The target is a Cthe-2314-like HEPN domain-containing protein from Gammaproteobacteria, and its sequence, which may represent a single domain, is: MAKLDFPFSVHLWEAKASVSIMQMLADQAESNVARAVNEADLSGSVSEGTFTDLRTAENGEEYEFERSWYSCGSCVGYDHDEVKAEYKHLIAQLTRRSAFLTIFGLFEHRMSGCLDFMLSVSGYAGKINGGVIEKAHVVLTDAIGGKSILDVDHLTIIRNIMAHNDGVATDYKRISNYDGKKTGSEKRLLRALRRVEKEKAGITVNLYGGVLMDGNFLKYVVDEIARYVESIETACHAYQKSDTGIL

The starting design is a minibinder of 72 residues: QKTTSELKEEQKKENELKNEVAEKIEEKEAESGEDVSYAEIYEIVKEGAEKYGFDESFADLFTRFMFSLFYN

The predicted pose of the binder on its target:
């Protein structure tokens, strides 16, 4: 009896169920990073080769000398420890980026169904710009009544940086120090990157605008998605009770 | 692209399917005295989904939902 009387959405259920799949991927990605980093420290992980080079002495005489080069995975260079550090950095950032883009893609797909459900129960007719997540947030706040619910727009901005700009927030440092009028796009970038810093999401922006992910970021992303989906369910449940007079 | 009216009609059909499937699961549970298997729920859902014009992808999702609703 109680099962049949509760508010129903297969799409909300699927979105909630998908959070555990996202966490499984995040955990596997971090395990793979940890394994690769540990393997890089094992004896023999950095290969050495040699080649003959030429140098001009102070007296103007050319002479041959043997130089070492090193490789670790696809990283090569002239310093053993630098090559290893470059490999560790690259594998961590690319693995985390790949997992994040996959997690976000799944979230976006699930949110398409949640948007359809919210439209079906609210009858919202307004024009909405942007992707599915932006549209879903407008319907949630303007039609369903979830105005106090924090968005996940910072995740969309990080996704765009990772997918479309090779992990670089090109103008962030300049815009961050600028006191004048900013475009809507610039404000959105500032808000997102300041939010992930404030919330200790595991994001660092280096001097060149590189957006770096630490070992906490993937869990932070999944936790934010979980919060957001749960907030949608709660708001929709309250809306349906109010609309039907079952309060 | 679906209209709001089409989305509302789909939601109504989903609710009706939920109730029909739940009744059949309860009936089978009472008859056997045991939990209804995933395969049995799938057959119930597939029949109901066809009746309401839902595709097999939806039937697969709905089976997972109904099984979770009863036995999770």
């Amino acid at each position: 009896m109680a099962k049949l009387d509760f508010p129903f959405s297969v799409h909300l259920w699927e979105a909630k169920a998908s959070v555990s799949i996202m966490q499984m991927l995040a955990d596997q990605a971090e395990s793979n990073v940890a394994r690769a980093v540990n393997e890089a420290d094992l004896s023999g992980s950095v290969s050495e080769g040699t080649f003959t080079d030429l140098r001009t002495a102070e007296n103007g005489e050319e002479y041959e000398f043997e130089r070492s080069w090193y490789s670790c995975g696809s990283c090569v260079g002239y310093d053993h420890d630098e090559v290893k550090a470059e490999y560790k950095h690259l594998i961590a950032q690319l693995t985390r980026r790949s997992a994040f883009l996959t997690i976000f893609g799944l979230f976006e797909h699930r949110m398409s169904g949640c948007l359809d459900f919210m439209l079906s129960v609210s009858g919202y007719a307004g024009k909405i710009n942007g992707g599915v997540i932006e549209k879903a947030h407008v319907v949630l706040t303007d039609a369903i009544g979830g105005k106090s619910i924090l968005d996940v727009d910072h995740l969309t901005i990080i996704r765009n940086i990772m997918a479309h700009n090779d992990g670089v927030a090109t103008d962030y440092k300049r815009i961050s120090n600028y006191d004048g009028k900013k475009t809507g796009s610039e404000k959105r970038l500032l808000r997102a990157l300041r939010r992930v810093e404030k919330e200790k999401a595991g994001i660092t922006v280096n001097l060149y605008g590189g957006v770096l992910m630490d070992g906490n970021f993937l869990k932070y992303v999944v936790d934010e998605i979980a919060r957001y989906v749960e907030s949608i369910e709660t708001a929709c449940h309250a809306y349906q009770k109010s609309d039907t007079g079952i309060l | 692209q679906k209209t709001t009216s089409e989305l509302k009609e789909e939601q109504k059909k989903e609710n009706e399917l939920k109730n029909e499937v739940a009744e059949k699961i309860e009936e089978k549970e009472a008859e056997s005295g045991e939990d209804v298997s995933y395969a049995e729920i799938y057959e119930i859902v597939k029949e109901g989904a066809e009746k309401y014009g839902f595709d097999e992808s939806f039937a697969d999702l709905f089976t997972r939902f109904m099984f979770s609703l009863f036995y999770n």

The site combines exposed hydrophobic side chains near the target's N-terminus, notably F8, V10 and W13, with a helical stretch from D116 to V121 and the loop beyond it. Helix 3 of the starting binder covers the hydrophobic patch with L61, F62, R64, F65 and S68. Helix 1 meets the second region through T4, L7, K8 and Q11, and reaches target F8 through Q11, E14 and K18. All structures and effects here are computed rather than measured, each outcome coming from a comparison of predicted interfaces. Every mutant is built on the running best, initially the starting design, and replacements always refer to the binder.

It would seem that F62W, L69F and F70R together leave predicted affinity for the target far lower. Binder F62 originally rests against target F8 and V10, whereas binder L69 and F70 have no consistent partners. The mutant cannot be placed on the target with confidence. A larger ring at position 62 may fit poorly, but the other replacements could also be responsible.

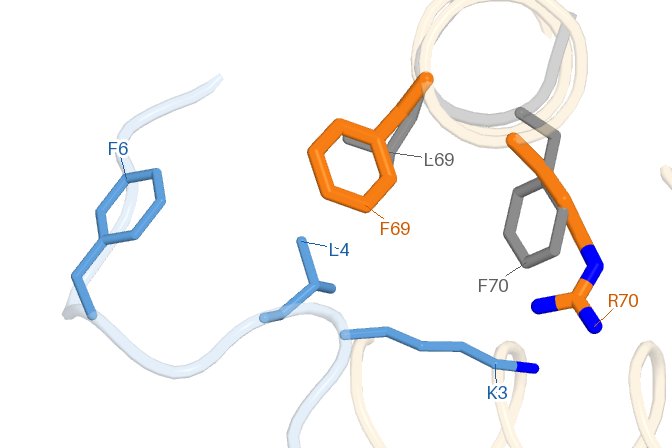
The binder replacements L69F and F70R are shown near target K3, L4 and F6, with old side chains in gray, new ones in orange and target residues in blue. Here and below, any dashes link polar atoms that lie close in one sampled model; only those that persist from model to model count as bonds in the text.

The binder bearing K8R, F65N and S68M is predicted to underperform the running best by a wide margin. Beforehand, binder K8 touches target S120, binder S68 touches target W13, and binder F65 spans target F8, V10 and W13. Afterwards no reliable binding mode emerges. Exchanging a central aromatic ring for a small polar amide is a plausible cause, since asparagine covers little hydrophobic surface.

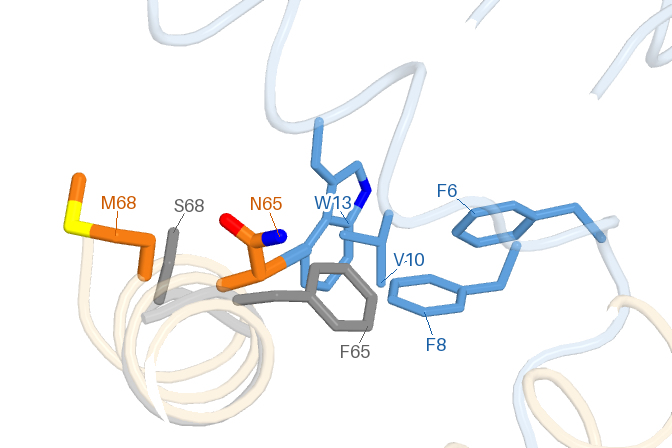
Binder F65N and S68M are shown with target F6, F8, V10 and W13.

What happens to modelled binding with K8M, Q11Y and F65E is that it falls steeply. Binder Q11 has been hydrogen bonding to the backbone of target F8 and leaning on target F117, but the mutant's position is too uncertain for new contacts to be assigned. Position 65 again loses its ring, this time to a carboxylate that would be costly to bury against nonpolar side chains.

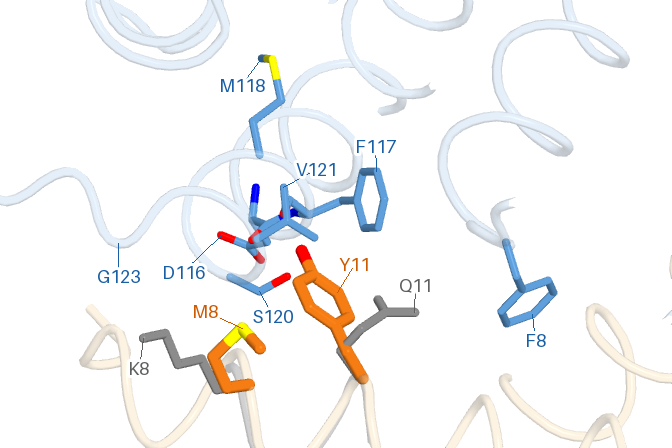
Binder Q11Y and K8M are shown near target F8, F117 and S120, with the mutant superimposed on the earlier design's pose.

Consider next T3S, K8Q and D55T. They make little difference to predicted binding, and are not carried forward. Binder positions 3 and 55 lie in loops and have no lasting contact with the target in either form. Glutamine at binder position 8 stays against target S120 and hydrogen bonds to its backbone, while binder T4 gains a bond to the backbone of target Y124. These added bonds bring no evident advantage.

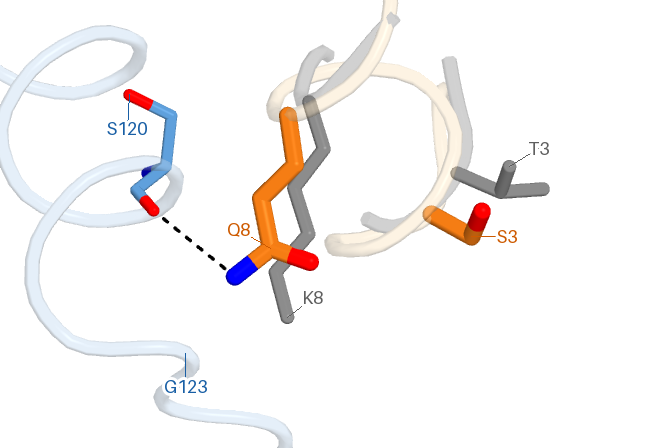
Binder K8Q and T3S are shown with target S120 and G123.

With F62W and F70L, the binder may well bind less avidly, according to the prediction. The packing of binder F62 on target F8 and V10 gives way to an ill-defined complex. Both mutants containing F62W have now lost ground, which suggests that the indole is a poor fit, although both also alter position 70.

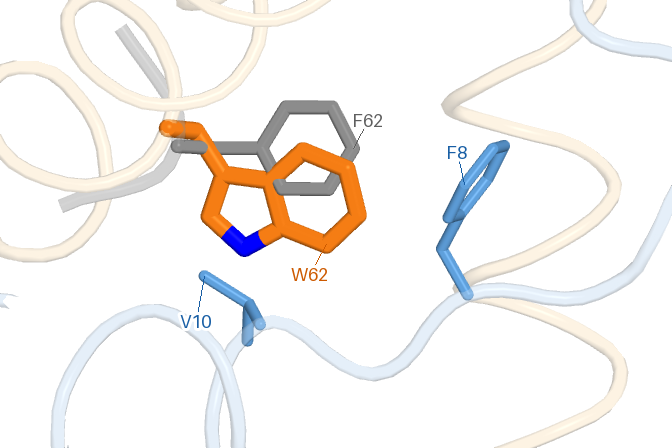
Binder F62W is shown with target F8 and V10.

Swap in K18A and S68H, and the design is expected to bind much like the running best, so neither is adopted here. Alanine at binder position 18 only grazes target F8, which the long lysine side chain reaches readily. Histidine at position 68 lies against target W13, as serine does. Either both replacements matter little in this setting, or their effects cancel.

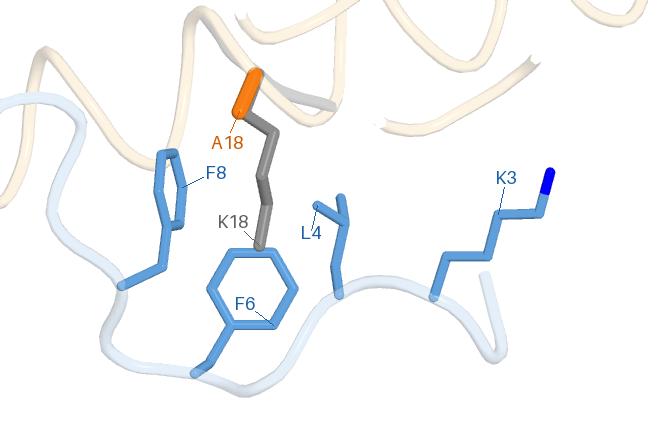
Binder K18A is shown with target K3, L4, F6 and F8.

It would seem that T4I with F65W leaves computed affinity far higher, and this mutant becomes the running best. In helix 1, position 4 trades its contact with target G123 for one with target L119, a natural partner for isoleucine. In helix 3, W65 lies across target S9, V10 and W13, where its broad ring may cover the surface more fully than phenylalanine does. Binder E14 also gains a hydrogen bond to target H11, while target F8 loses its backbone bond to binder Q11 and its packing with binder E14 and K18. The gain cannot be apportioned between the two replacements.

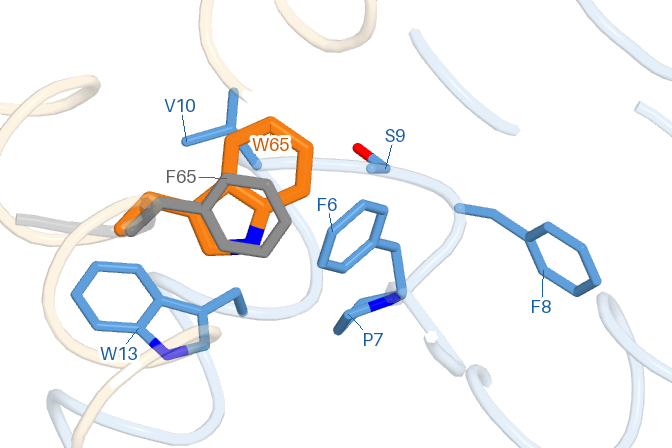
Binder F65W is shown with target F8, S9, V10 and W13.

The binder bearing L7H and K8Q falls far short of the running best in predicted binding. Binder L7 has been nestled among target D116, L119 and S120, with binder K8 now hydrogen bonded to the S120 backbone, but the mutant finds no convincing placement. Because K8Q is tolerated in an earlier mutant, suspicion falls on histidine, which is more polar than leucine and differently shaped.

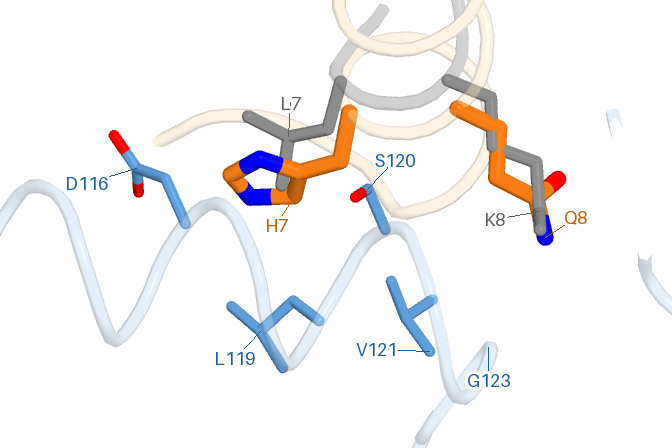
Binder L7H and K8Q are shown with target D116, L119 and S120.

What happens with Q11I and F70W is that expected binding goes down. In the running best, binder Q11 sits against target F117, and binder F70 against target L4. The new isoleucine merely brushes target F117 and S120, and the tryptophan skims target M1, A2 and K3. Both positions thus pack less closely, suggesting that hydrophobicity or bulk is no substitute for fit.

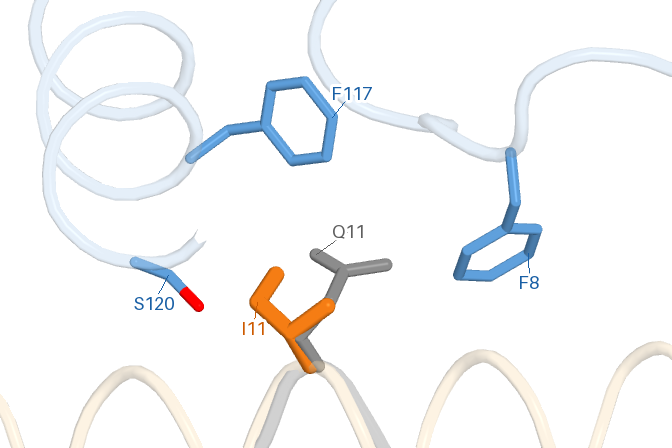
Binder Q11I is shown with target F8, F117 and S120.

Let us turn to R64A, W65M and S68W. Together they hurt predicted binding. All three binder positions still touch target W13, and M65 also reaches target F8 and V10. Binder K18 regains target F8, while binder E14 moves its hydrogen bond from target H11 to the backbone of target V10. A flexible methionine may be a poor substitute for the flat indole, though its effect is not isolated.

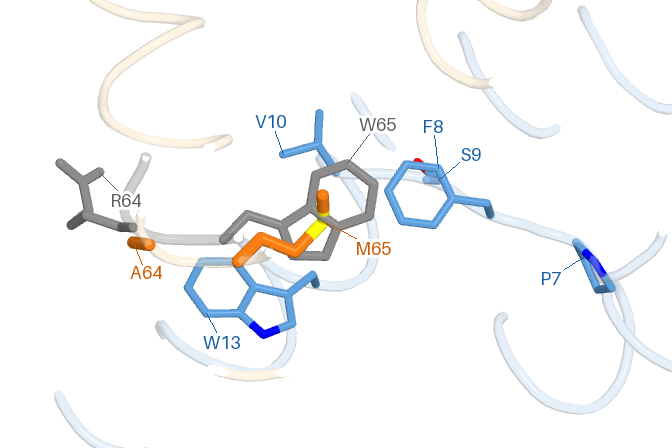
Binder W65M and R64A are shown with target F8, S9, V10 and W13.

With Q11M and L61R, the binder may well hold the target far less avidly, as modelled. Methionine at position 11 keeps target F117 and adds target H11, D116 and S120. Arginine at position 61 forms a salt bridge with target E14 but gives up leucine's contacts with target V10 and W13, and binder F58 loses V10 as well. The likely reading is that an ion pair does not repay the lost hydrophobic packing.

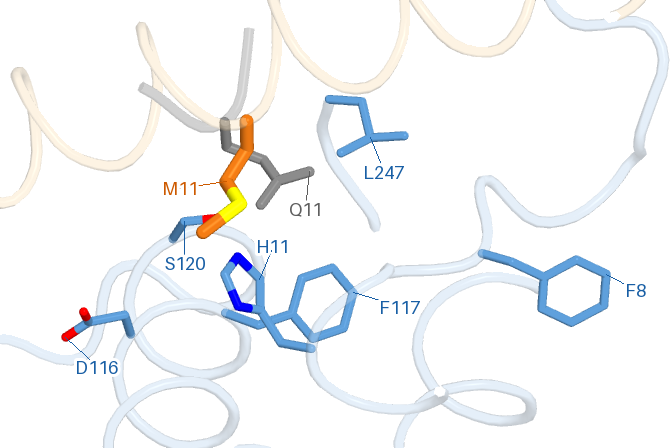
Binder Q11M is shown with target H11, D116, F117 and S120.

Swap in K8Q, N19L and W65F, and the result is a weaker predicted binder. Binder Q8 preserves lysine's interactions with target S120, and position 19 has no stable partner before or after. The restored F65 retains target V10 and W13 but not S9, and binder E14 again leaves target H11 for V10. This pattern points to the value of tryptophan at position 65.

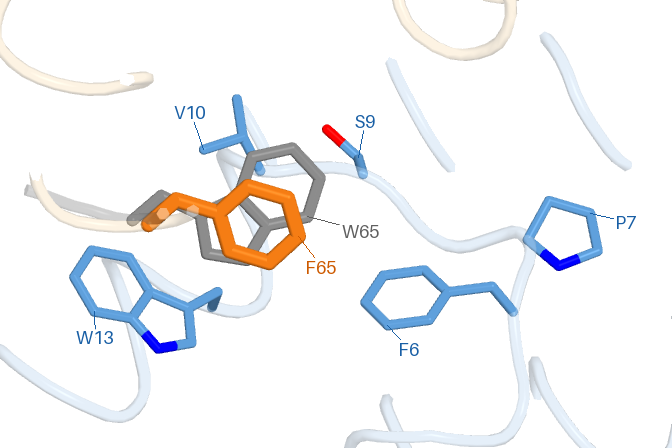
Binder W65F is shown with target S9, V10 and W13.

It would seem that K18A, N19L and S68H leave predicted affinity higher, and all three join T4I and F65W in the running best. Unlike the asparagine it replaces, binder L19 settles against target L4, as does binder A22. Position 18 exchanges a glancing contact with target F6 for one with L4, binder H68 stays on target W13, and binder E14 adds packing against target H11. Since K18A and S68H together are neutral in the starting design, the leucine pairing is an attractive explanation. However, L19 makes no such contact in the preceding mutant, so it probably depends on the accompanying residues.

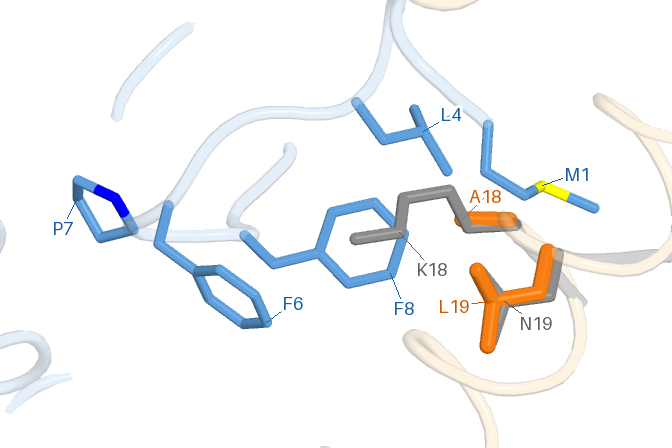
Binder K18A and N19L are shown with target L4, F6 and F8.

The binder bearing A18Y, L19K and L69F greatly underperforms the running best in the prediction. Binder Y18 now presses on target K3 and L4, and binder F69 on target K3, where their predecessors make only faint contact. Yet binder K19 loses target L4, binder W65 loses target S9, and binder E14 shifts from target H11 to V10. The new aromatic contacts apparently fail to compensate, and may themselves disturb the fit.

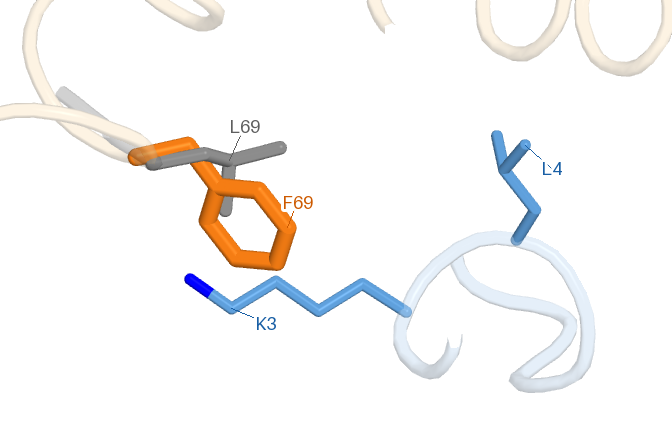
Binder L69F is shown with target K3 and L4.

What happens to computed binding with L7Q and W65G is that it drops sharply. Binder L7 has been resting on target D116, L119 and S120, and binder W65 on target F8, S9, V10 and W13, whereas the mutant has no dependable orientation. Glutamine makes the first contact polar, while glycine removes the side chain from the second and may destabilize helix 3. Either could account for the loss.

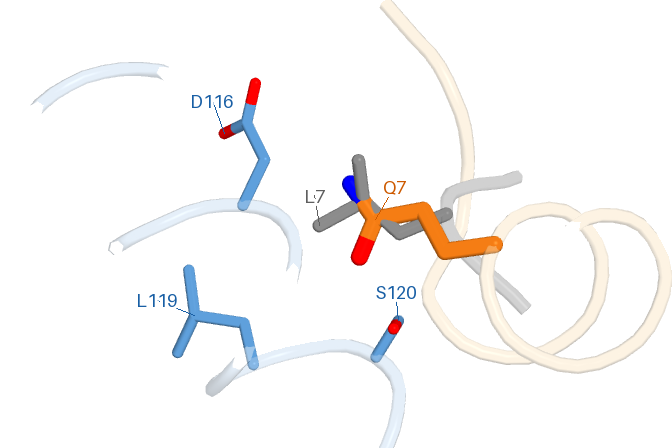
Binder L7Q is shown with target D116, L119 and S120.

The best design overall carries T4I, K18A, N19L, F65W and S68H, has a confidently modelled interface, and is predicted to bind far better than the start: QKTISELKEEQKKENELALEVAEKIEEKEAESGEDVSYAEIYEIVKEGAEKYGFDESFADLFTRWMFHLFYN

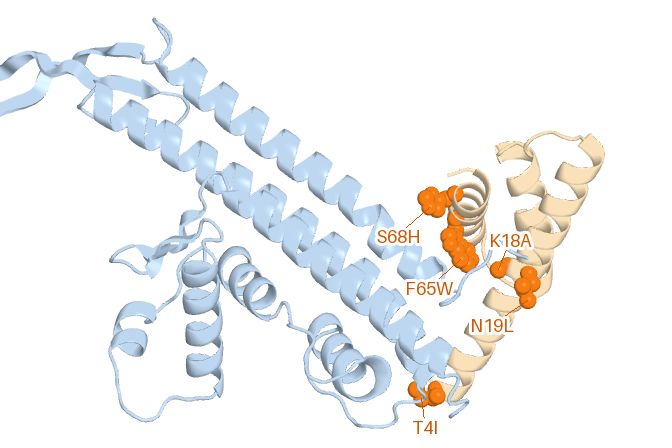
The whole final complex is shown with the target in pale blue, the binder in pale orange and the side chains that differ from the start as orange spheres.

For this target, the predictions favor broad hydrophobic coverage of its V10 and W13, supplied by tryptophan at binder position 65 and leucine at 61, with F58, R64 and H68 alongside. On helix 1 they favor aliphatic side chains, with binder I4 and L7 against target L119, and binder L19 and A22 against target L4, next to a small residue at 18. Polar residues fill the stretch between them: binder K8 bonds to the backbone of target S120, binder Q11 lies on target F117 and S120, and binder E14 bonds to target H11, an interaction present in both improved designs.

The predictions disfavor mutants with a smaller or polar residue at binder position 65, a polar one at 7, a positive charge at 19 or 61, or tryptophan at 62, although each was tested only alongside other replacements. Overall, they favor preserving well-fitted nonpolar packing on both helices over simply adding hydrogen bonds, salt bridges or bulk.